Replacements in a nanobody against VapC ribonuclease

Target, ribonuclease VapC from Methylocystis: MFVDTSAIVAILCGEDDAAELAGRLASAERRFTSPVVRLEACMVLALKLDITPAQANALFEDFLDEAHVSITPINDKIGVLAVACFESYGKGRHPARLNLGDCLSYACAKAYRSALLFKEDDFSQTDVETTSARARNDPQS

Starting nanobody, numbered sequentially: QVQLVESGGGLVQAGGSLRLSCAASGFTKPLRFMYWYRQAPGKEREWVAAITGPSDRTEYADSVKGRFTISRDNAKNTVYLQMNSLKPEDTAVYYCYVFSGDEYWGQGTQVTVSA

Predicted complex (target, then binder):
Amino acid sequence: MFVDTSAIVAILCGEDDAAELAGRLASAERRFTSPVVRLEACMVLALKLDITPAQANALFEDFLDEAHVSITPINDKIGVLAVACFESYGKGRHPARLNLGDCLSYACAKAYRSALLFKEDDFSQTDVETTSARARNDPQS
Amino acid sequence: QVQLVESGGGLVQAGGSLRLSCAASGFTKPLRFMYWYRQAPGKEREWVAAITGPSDRTEYADSVKGRFTISRDNAKNTVYLQMNSLKPEDTAVYYCYVFSGDEYWGQGTQVTVSA
């Protein structure tokens, strides 16, 4: 399962769906995120919590440790998939309006044939596998 | 080894107060993600309150804001829910929830608010 920025922020900040997202994450044996998600989450946390980016990164490390989430490197194959994602679902091209970070999270999930964990519904208009059905794998990936 | 034990539930008249406790044991490190949920008969389990991070950030469901207060005692590894101005619609089984590597649920404590 690839964990996107919106899910990490919801869990760390104690948003109303935090336990739902955490429970879906806990159901996965393999849990991943990316270096881009680290930066994006830290930028959001720094703003929401009125803390420095360094302090936000310490919270992000606590999340990785608590949730048993590993960091997966972004290679050029993932970059190629992200370009294809932007063509199909990108802002200004599709109602999903995926931004830079969204396209990279989509591409990471596709590259590892993993479900994507997210809070926002932008990815719901794409062909990415989700965990919305809880404990079910979508045969479409 | 890991246990979450809720206590403090009971029968109370509308407008009354209760304090729920959740004692956590068997965890090897400080807990950072702790929540209260409740489930009324025939309804889906719903979120009530959260306390997260080292700064004890708190969030509440709209239906309980201003009436309920979540807090914790790190020395006792215990989370609390102070429930004031209780209403009959607050009647439910209240569950402690912890996320630490996995999800952990307590067994629940019954709260009944009579008119």
């Amino acid at each position: 399962m690839f964990v996107d920025t919106s899910a990490i922020v919801a869990i760390l900040c104690g948003e109303d769906d935090a336990a739902e997202l955490a429970g879906r994450l806990a159901s996965a044996e393999r849990r991943f995120t990316s270096p881009v998600v680290r930066l994006e989450a830290c930028m959001v946390l720094a703003l929401k919590l009125d803390i420095t980016p360094a302090q936000a990164n310490a919270l992000f490390e606590d999340f990785l440790d608590e949730a048993h989430v590993s960091i997966t490197p972004i290679n050029d194959k993932i970059g190629v998939l992200a370009v294809a994602c932007f063509e199909s679902y990108g802002k200004g091209r599709h109602p999903a309006r995926l931004n830079l970070g969204d396209c990279l999270s989509y591409a990471c999930a596709k590259a590892y044939r993993s479900a994507l964990l997210f809070k926002e519904d932008d990815f719901s208009q794409t062909d990415v596998e989700t965990t919305s059905a809880r404990a079910r794998n979508d045969p479409q990936s | 080894q890991v246990q979450l034990v809720e206590s403090g539930g009971g029968l109370v008249q509308a407008g009354g107060s209760l304090r729920l406790s959740c004692a956590a044991s068997g965890f090897t490190k400080p807990l950072r993600f702790m929540y209260w949920y409740r489930q009324a008969p025939g309804k889906e389990r719903e979120w009530v309150a959260a306390i997260t991070g080292p700064s004890d950030r708190t969030e509440y469901a709209d239906s309980v804001k201003g009436r309920f207060t979540i807090s914790r005692d790190n020395a006792k590894n215990t989370v609390y829910l102070q429930m004031n101005s209780l209403k009959p619609e607050d009647t439910a089984v209240y569950y402690c929830y912890v996320f630490s590597g996995d999800e952990y649920w307590g067994q629940g404590t019954q709260v009944t608010v009579s008119a």

All structures and binding changes here were computed predictions, not measurements.

Round 1. Tyr57 came in through Arg57Tyr, replacing a CDR2 arginine that lay against the target's Leu49. This was expected to enhance affinity, and it was kept. The tyrosine reached target Leu59 as well as Leu49, and an aromatic ring probably suited these leucines better than a charged side chain.

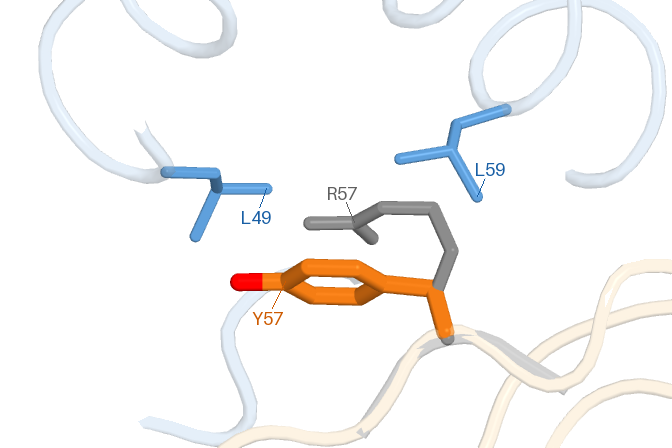
Arg57Tyr beside target Leu49 and Leu59, with the old side chain gray, the new one orange and target residues blue. Throughout, dashed lines are the polar contacts of just the one model drawn; the text goes by what most predictions agree on, which may be fewer bonds.

Round 2. Pro54Thr replaced a CDR2 proline that only grazed the target's Asp62. It was expected to help greatly and was carried forward. Thr54 hydrogen-bonded to Asp62 through both backbone and side chain, which proline, with neither an amide hydrogen nor a hydroxyl, could not do. The binder's Thr52 also engaged target Leu12. These gains apparently outweighed the loss of binder Lys29's salt bridges to Asp65 and Glu66.

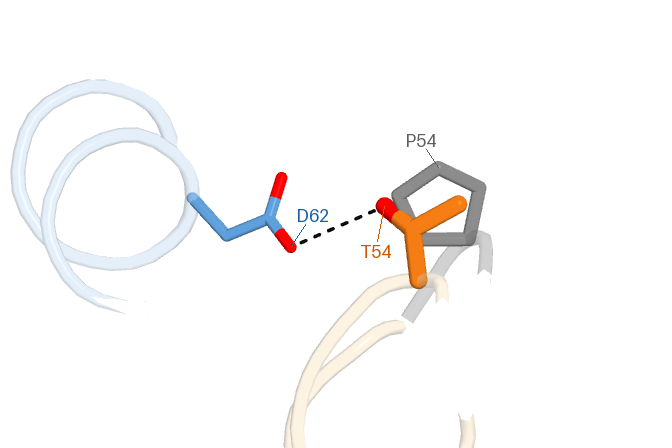
Pro54Thr beside target Asp62.

Round 3. Next came Tyr35Asn+Gly53Lys+Glu59Met+Phe99Leu. On the target, Tyr35 had bonded to the Ile11 backbone and touched Gly14, Gly53 had brushed Leu59 and Asp62, Glu59 had met Cys13 and Leu49, and Phe99 had covered Ala22, Leu25 and Ala67. The set was expected to reduce affinity sharply and was dropped. No reliable binding arrangement emerged, so no single replacement could be blamed.

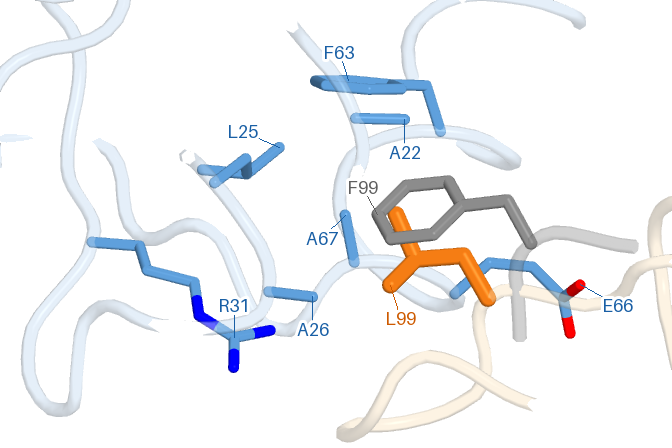
Phe99Leu with target Ala22, Leu25 and Ala67.

Round 4. In Lys29Arg+Met34Thr+Asp56Gly+Phe99Leu, only Phe99 had steady target contacts, again with Ala22, Leu25 and Ala67. The combination was expected to help and became the best design so far. Arg29 formed a salt bridge with target Asp65, Leu99 kept only Ala22, and Thr34 and Gly56 made no lasting contact. The binder's Phe33, Tyr35 and Tyr97 gained contacts with target Leu59, Ala18 and Gly23, respectively. Either the salt bridge or a closer overall fit could have contributed, but no replacement was tested alone.

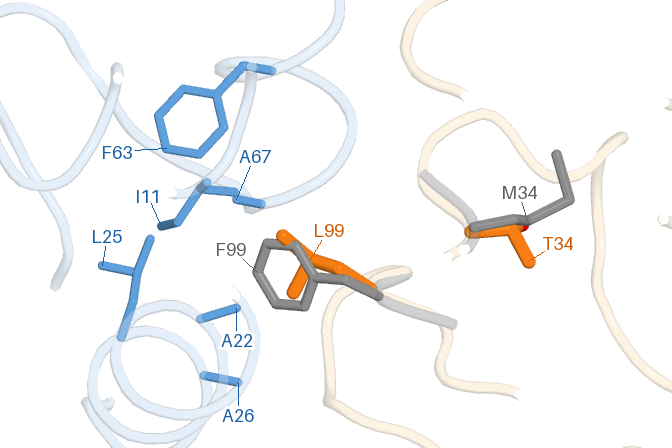
Phe99Leu and Met34Thr, shown with target Ile11, Ala22, Leu25 and Ala67.

Round 5. Thr52Arg+Gly53Glu+Thr54Gly+Tyr57Arg rewrote CDR2. Thr52 had bonded to the target's Leu12 backbone, Gly53 had skimmed Leu59 and Asp62, Thr54 had bonded to Asp62, and Tyr57 had rested on Leu49, Ile51 and Leu59. A large drop in affinity was expected, and the set was discarded. The complex could not be modelled with confidence. Plausibly, the new charges suited neither the leucines nor Asp62, and the changes also undid the gains at positions 54 and 57.

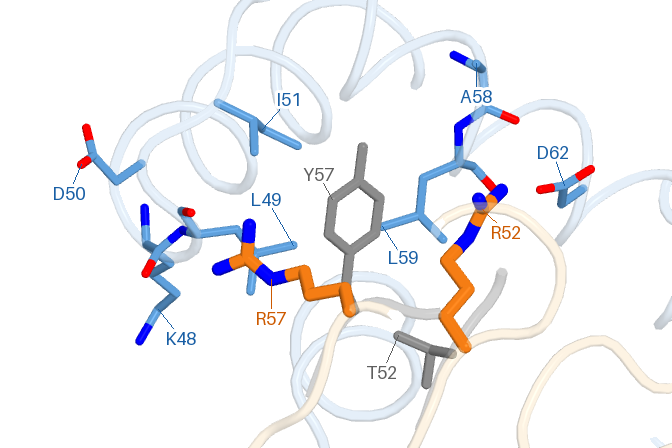
Tyr57Arg and Thr52Arg laid onto the earlier design's pose, with target Leu49, Ile51, Leu59 and Asp62.

Round 6. Tyr35Thr changed the CDR1 tyrosine that bonded to the target's Ile11 backbone and lay against Gly14 and Ala18. It was expected to hurt badly and was not kept. Thr35 made no steady contact, probably being too short. The binder's Trp47 also lost target Glu15, and Tyr97 lost its bonds to the Ala19 and Gly23 backbones.

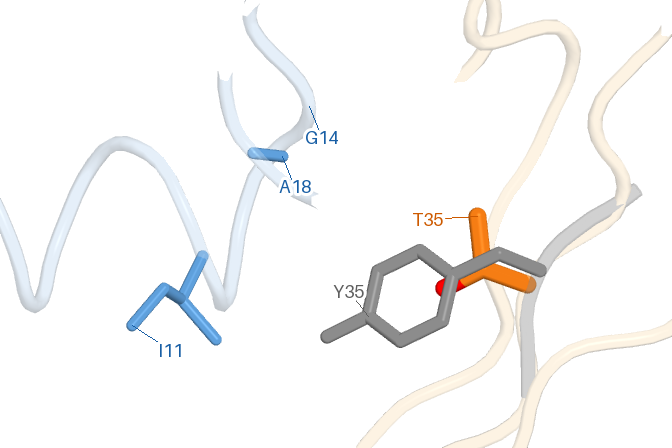
Tyr35Thr with target Ile11, Gly14 and Ala18.

Round 7. Tyr35Gly+Tyr97Trp+Ser100Pro+Gly101Tyr changed that same tyrosine and part of CDR3. Tyr97 had bonded to the target's Ala19 and Gly23 backbones and touched Ala22, Ser100 had bonded to Glu66, and Gly101 had made backbone bonds with Arg31 and Glu66. The set was expected to reduce affinity greatly and was rejected. With no dependable complex to inspect, the cause stayed open, though losing Tyr35 might have been enough.

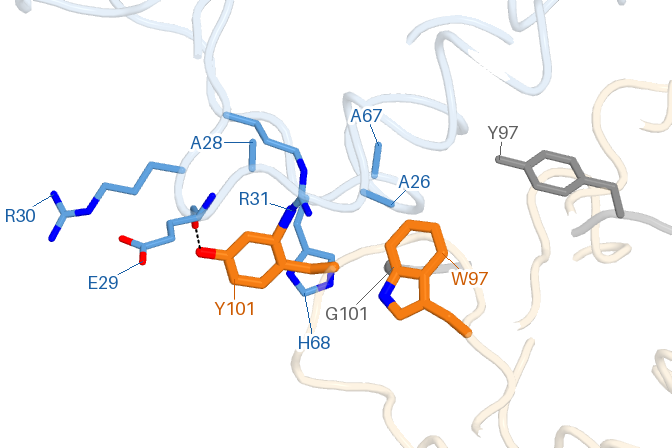
Gly101Tyr and Tyr97Trp with target Ala26, Arg31, Ala67 and His68.

Round 8. Tyr35Pro put proline in place of the ring contacting target Ile11, Gly14 and Ala18. This was expected to hurt severely and was set aside. Pro35 had no stable contact, and the binder's Trp47 and Thr52 lost hydrogen bonds to the target backbone, although Glu103 picked up target Ala26. As with threonine, the likely problem was the missing reach of tyrosine's ring and hydroxyl.

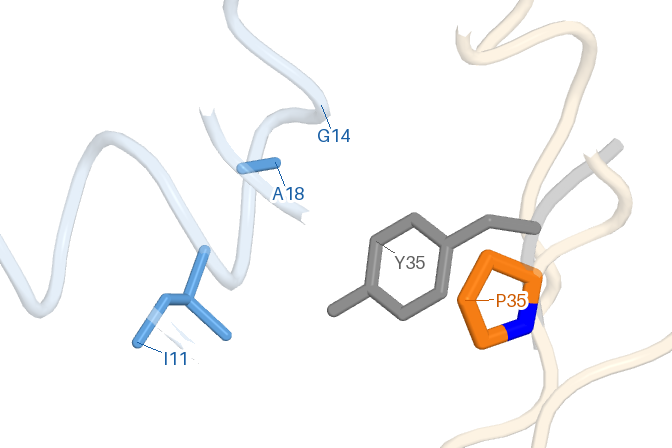
Tyr35Pro with target Ile11, Gly14 and Ala18.

Round 9. Thr54Ser removed a methyl group from the residue bonded to target Asp62. Affinity was expected to stay about the same, so threonine remained. Ser54 preserved both the backbone and side-chain bonds, suggesting that the methyl mattered little. Elsewhere, binder Tyr37 gained target Asp16, while Trp47 lost its bond to target Gly14.

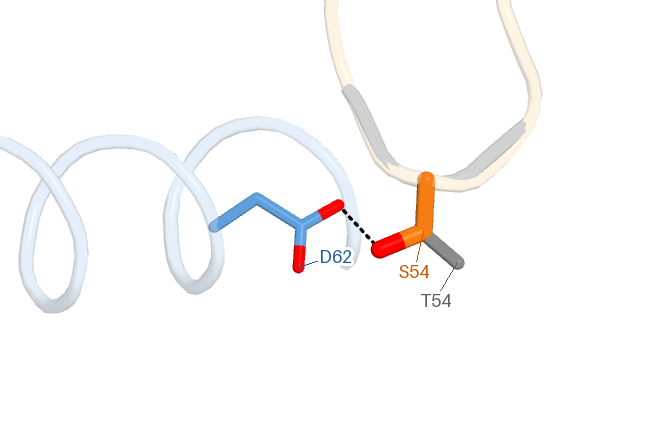
Thr54Ser beside target Asp62.

Round 10. Thr52Ile+Thr54Ile+Leu99Phe+Asp102Phe replaced residues that engaged the target's Leu12, Asp62, Ala22 and Asn137, respectively. The set was expected to reduce affinity and was dropped. Ile52 added target Leu59 and Phe99 added Ala67, but the side-chain hydrogen bonds at 52, 54 and 102 vanished, as did binder Arg32's salt bridge to Asp62. The extra nonpolar contact apparently did not repay those losses.

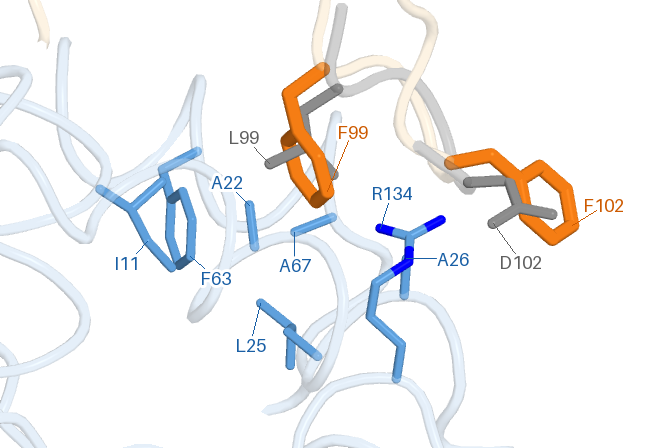
Leu99Phe and Asp102Phe with target Ala22, Ala26, Ala67 and Arg134.

Round 11. Tyr97Arg exchanged the ring that lay on target Ala19 and Ala22 and bonded to the Ala19 and Gly23 backbones. It was expected to hurt a great deal and was not adopted. Arg97 made only glancing contacts with target Ile11, Gly14, Ala18 and Ala22, and binder Tyr37 lost its hold on Ala19. A flexible, charged chain was probably a poor match for this alanine-rich helix.

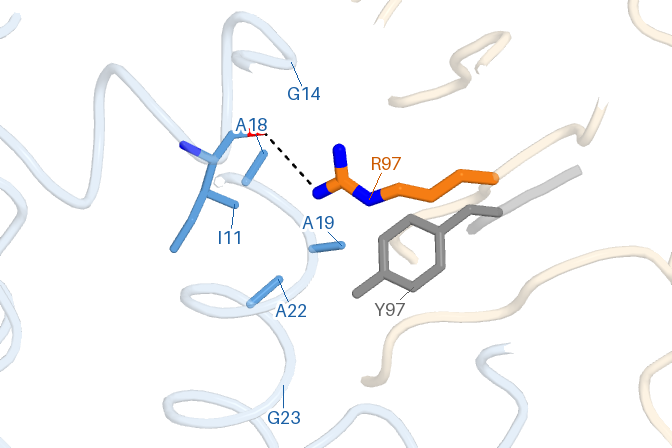
Tyr97Arg with target Ala18, Ala19, Ala22 and Gly23.

Round 12. Thr54Pro restored the starting residue where threonine bonded to target Asp62. A steep fall in affinity was expected, so threonine stayed. Pro54 still touched Asp62 but formed neither hydrogen bond. This mirrored round 2 and supported the idea that the aspartate needed hydrogen-bond donors, not mere contact.

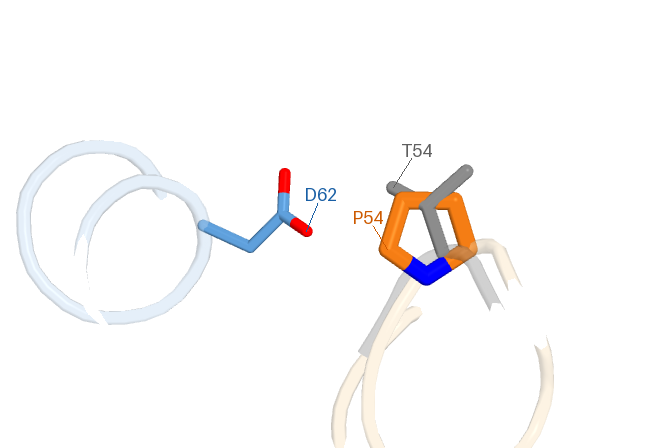
Thr54Pro beside target Asp62.

Round 13. Leu99Thr altered the CDR3 residue resting on target Ala22. It was expected to reduce affinity substantially, and leucine was retained. Thr99 only brushed Ala22 and Glu66, and the binder's Tyr35 and Tyr97 lost contact with target Ala18 and Ala22, respectively. Since leucine and phenylalanine had both sat against Ala22, threonine was probably too small and polar.

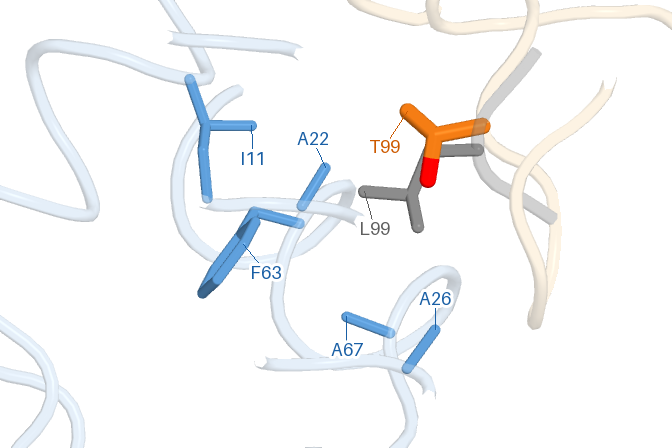
Leu99Thr with target Ile11, Ala22, Phe63 and Ala67.

Round 14. Arg29Ile+Phe33Trp+Tyr57Trp+Tyr97Phe followed. On the target, Arg29 had paired with Asp65, and Phe33 had touched Leu12, Leu59, Asp62, Phe63 and Glu66. Tyr57 had covered Leu49, Ile51 and Leu59, and Tyr97 had bonded to Ala19 and Gly23. The set was expected to hurt heavily and was discarded. No trustworthy complex was predicted, so the lost charge, the lost hydroxyls and the bulkier rings all remained possible causes.

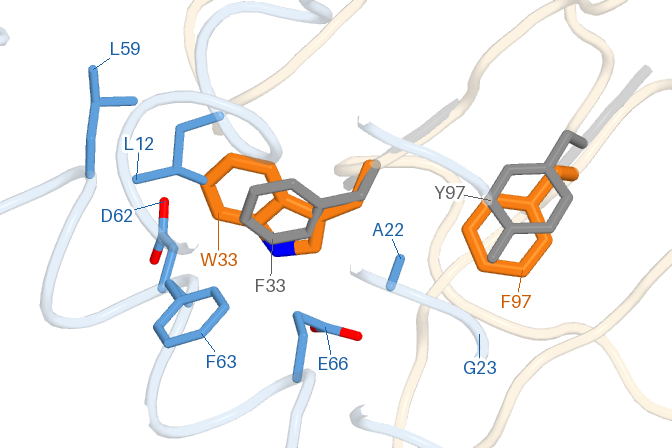
Phe33Trp and Tyr97Phe with target Leu12, Ala22, Gly23, Leu59 and Phe63.

Round 15. Phe33Trp+Thr52Phe+Gly101Gln+Asp102Val changed Phe33, in the patch around target Leu12 and Phe63, along with residues bonded to target Leu12 (Thr52), Arg31 and Glu66 (Gly101), and Asn137 (Asp102). It was expected to reduce affinity greatly and was not kept. Phe52 reached more target residues, and Gln101 added a bond to target His68. However, Trp33 lost Glu66, the bonds at 52 and 102 disappeared, and binder Tyr97 lost both bonds to the target backbone. The added bulk may have shifted the binder.

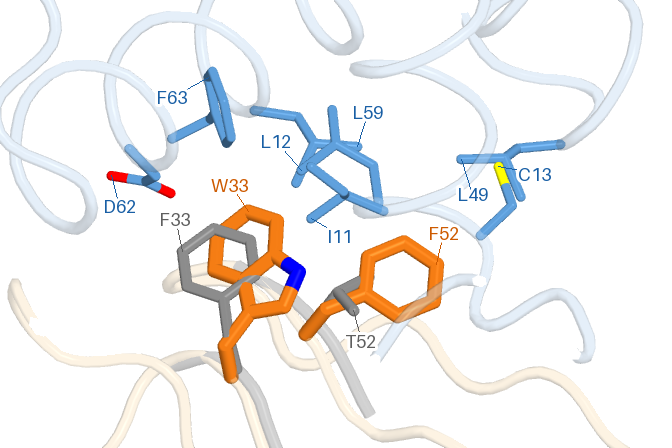
Phe33Trp and Thr52Phe with target Leu12, Cys13, Leu49, Leu59 and Phe63.

The best design overall came from round 4 and was predicted to bind far better than the start. It carried Lys29Arg+Met34Thr+Pro54Thr+Asp56Gly+Arg57Tyr+Phe99Leu.

Final nanobody: QVQLVESGGGLVQAGGSLRLSCAASGFTRPLRFTYWYRQAPGKEREWVAAITGTSGYTEYADSVKGRFTISRDNAKNTVYLQMNSLKPEDTAVYYCYVLSGDEYWGQGTQVTVSA

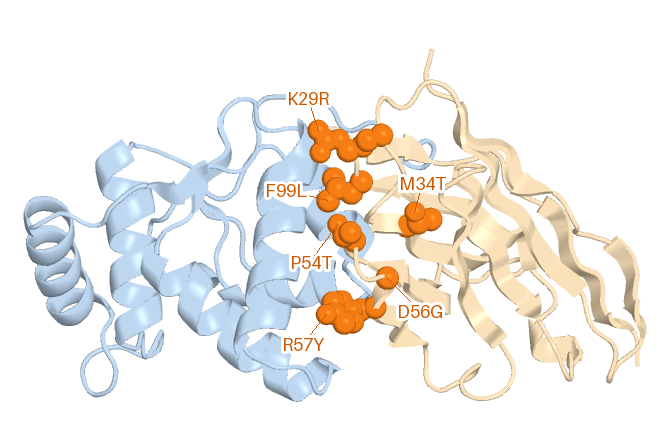
The final complex, with the target pale blue, the binder pale orange and the changed side chains as orange spheres.

For this target, the predictions favored tyrosines at binder positions 35 and 97, lying against small target residues and bonding to the backbone at Ile11, Ala19 and Gly23. They favored threonine or serine at 54 for target Asp62, tyrosine at 57 for Leu49 and Leu59, and a sizeable nonpolar residue such as leucine at 99 for Ala22. With less direct evidence, they supported keeping Phe33 and Thr52 against target Leu12, and Arg29 and Arg32 facing the acidic stretch from Asp62 to Glu66. They disfavored short side chains at 35, proline at 54, arginine at 57 or 97, threonine at 99, and combinations that traded hydrogen bonds for nonpolar bulk.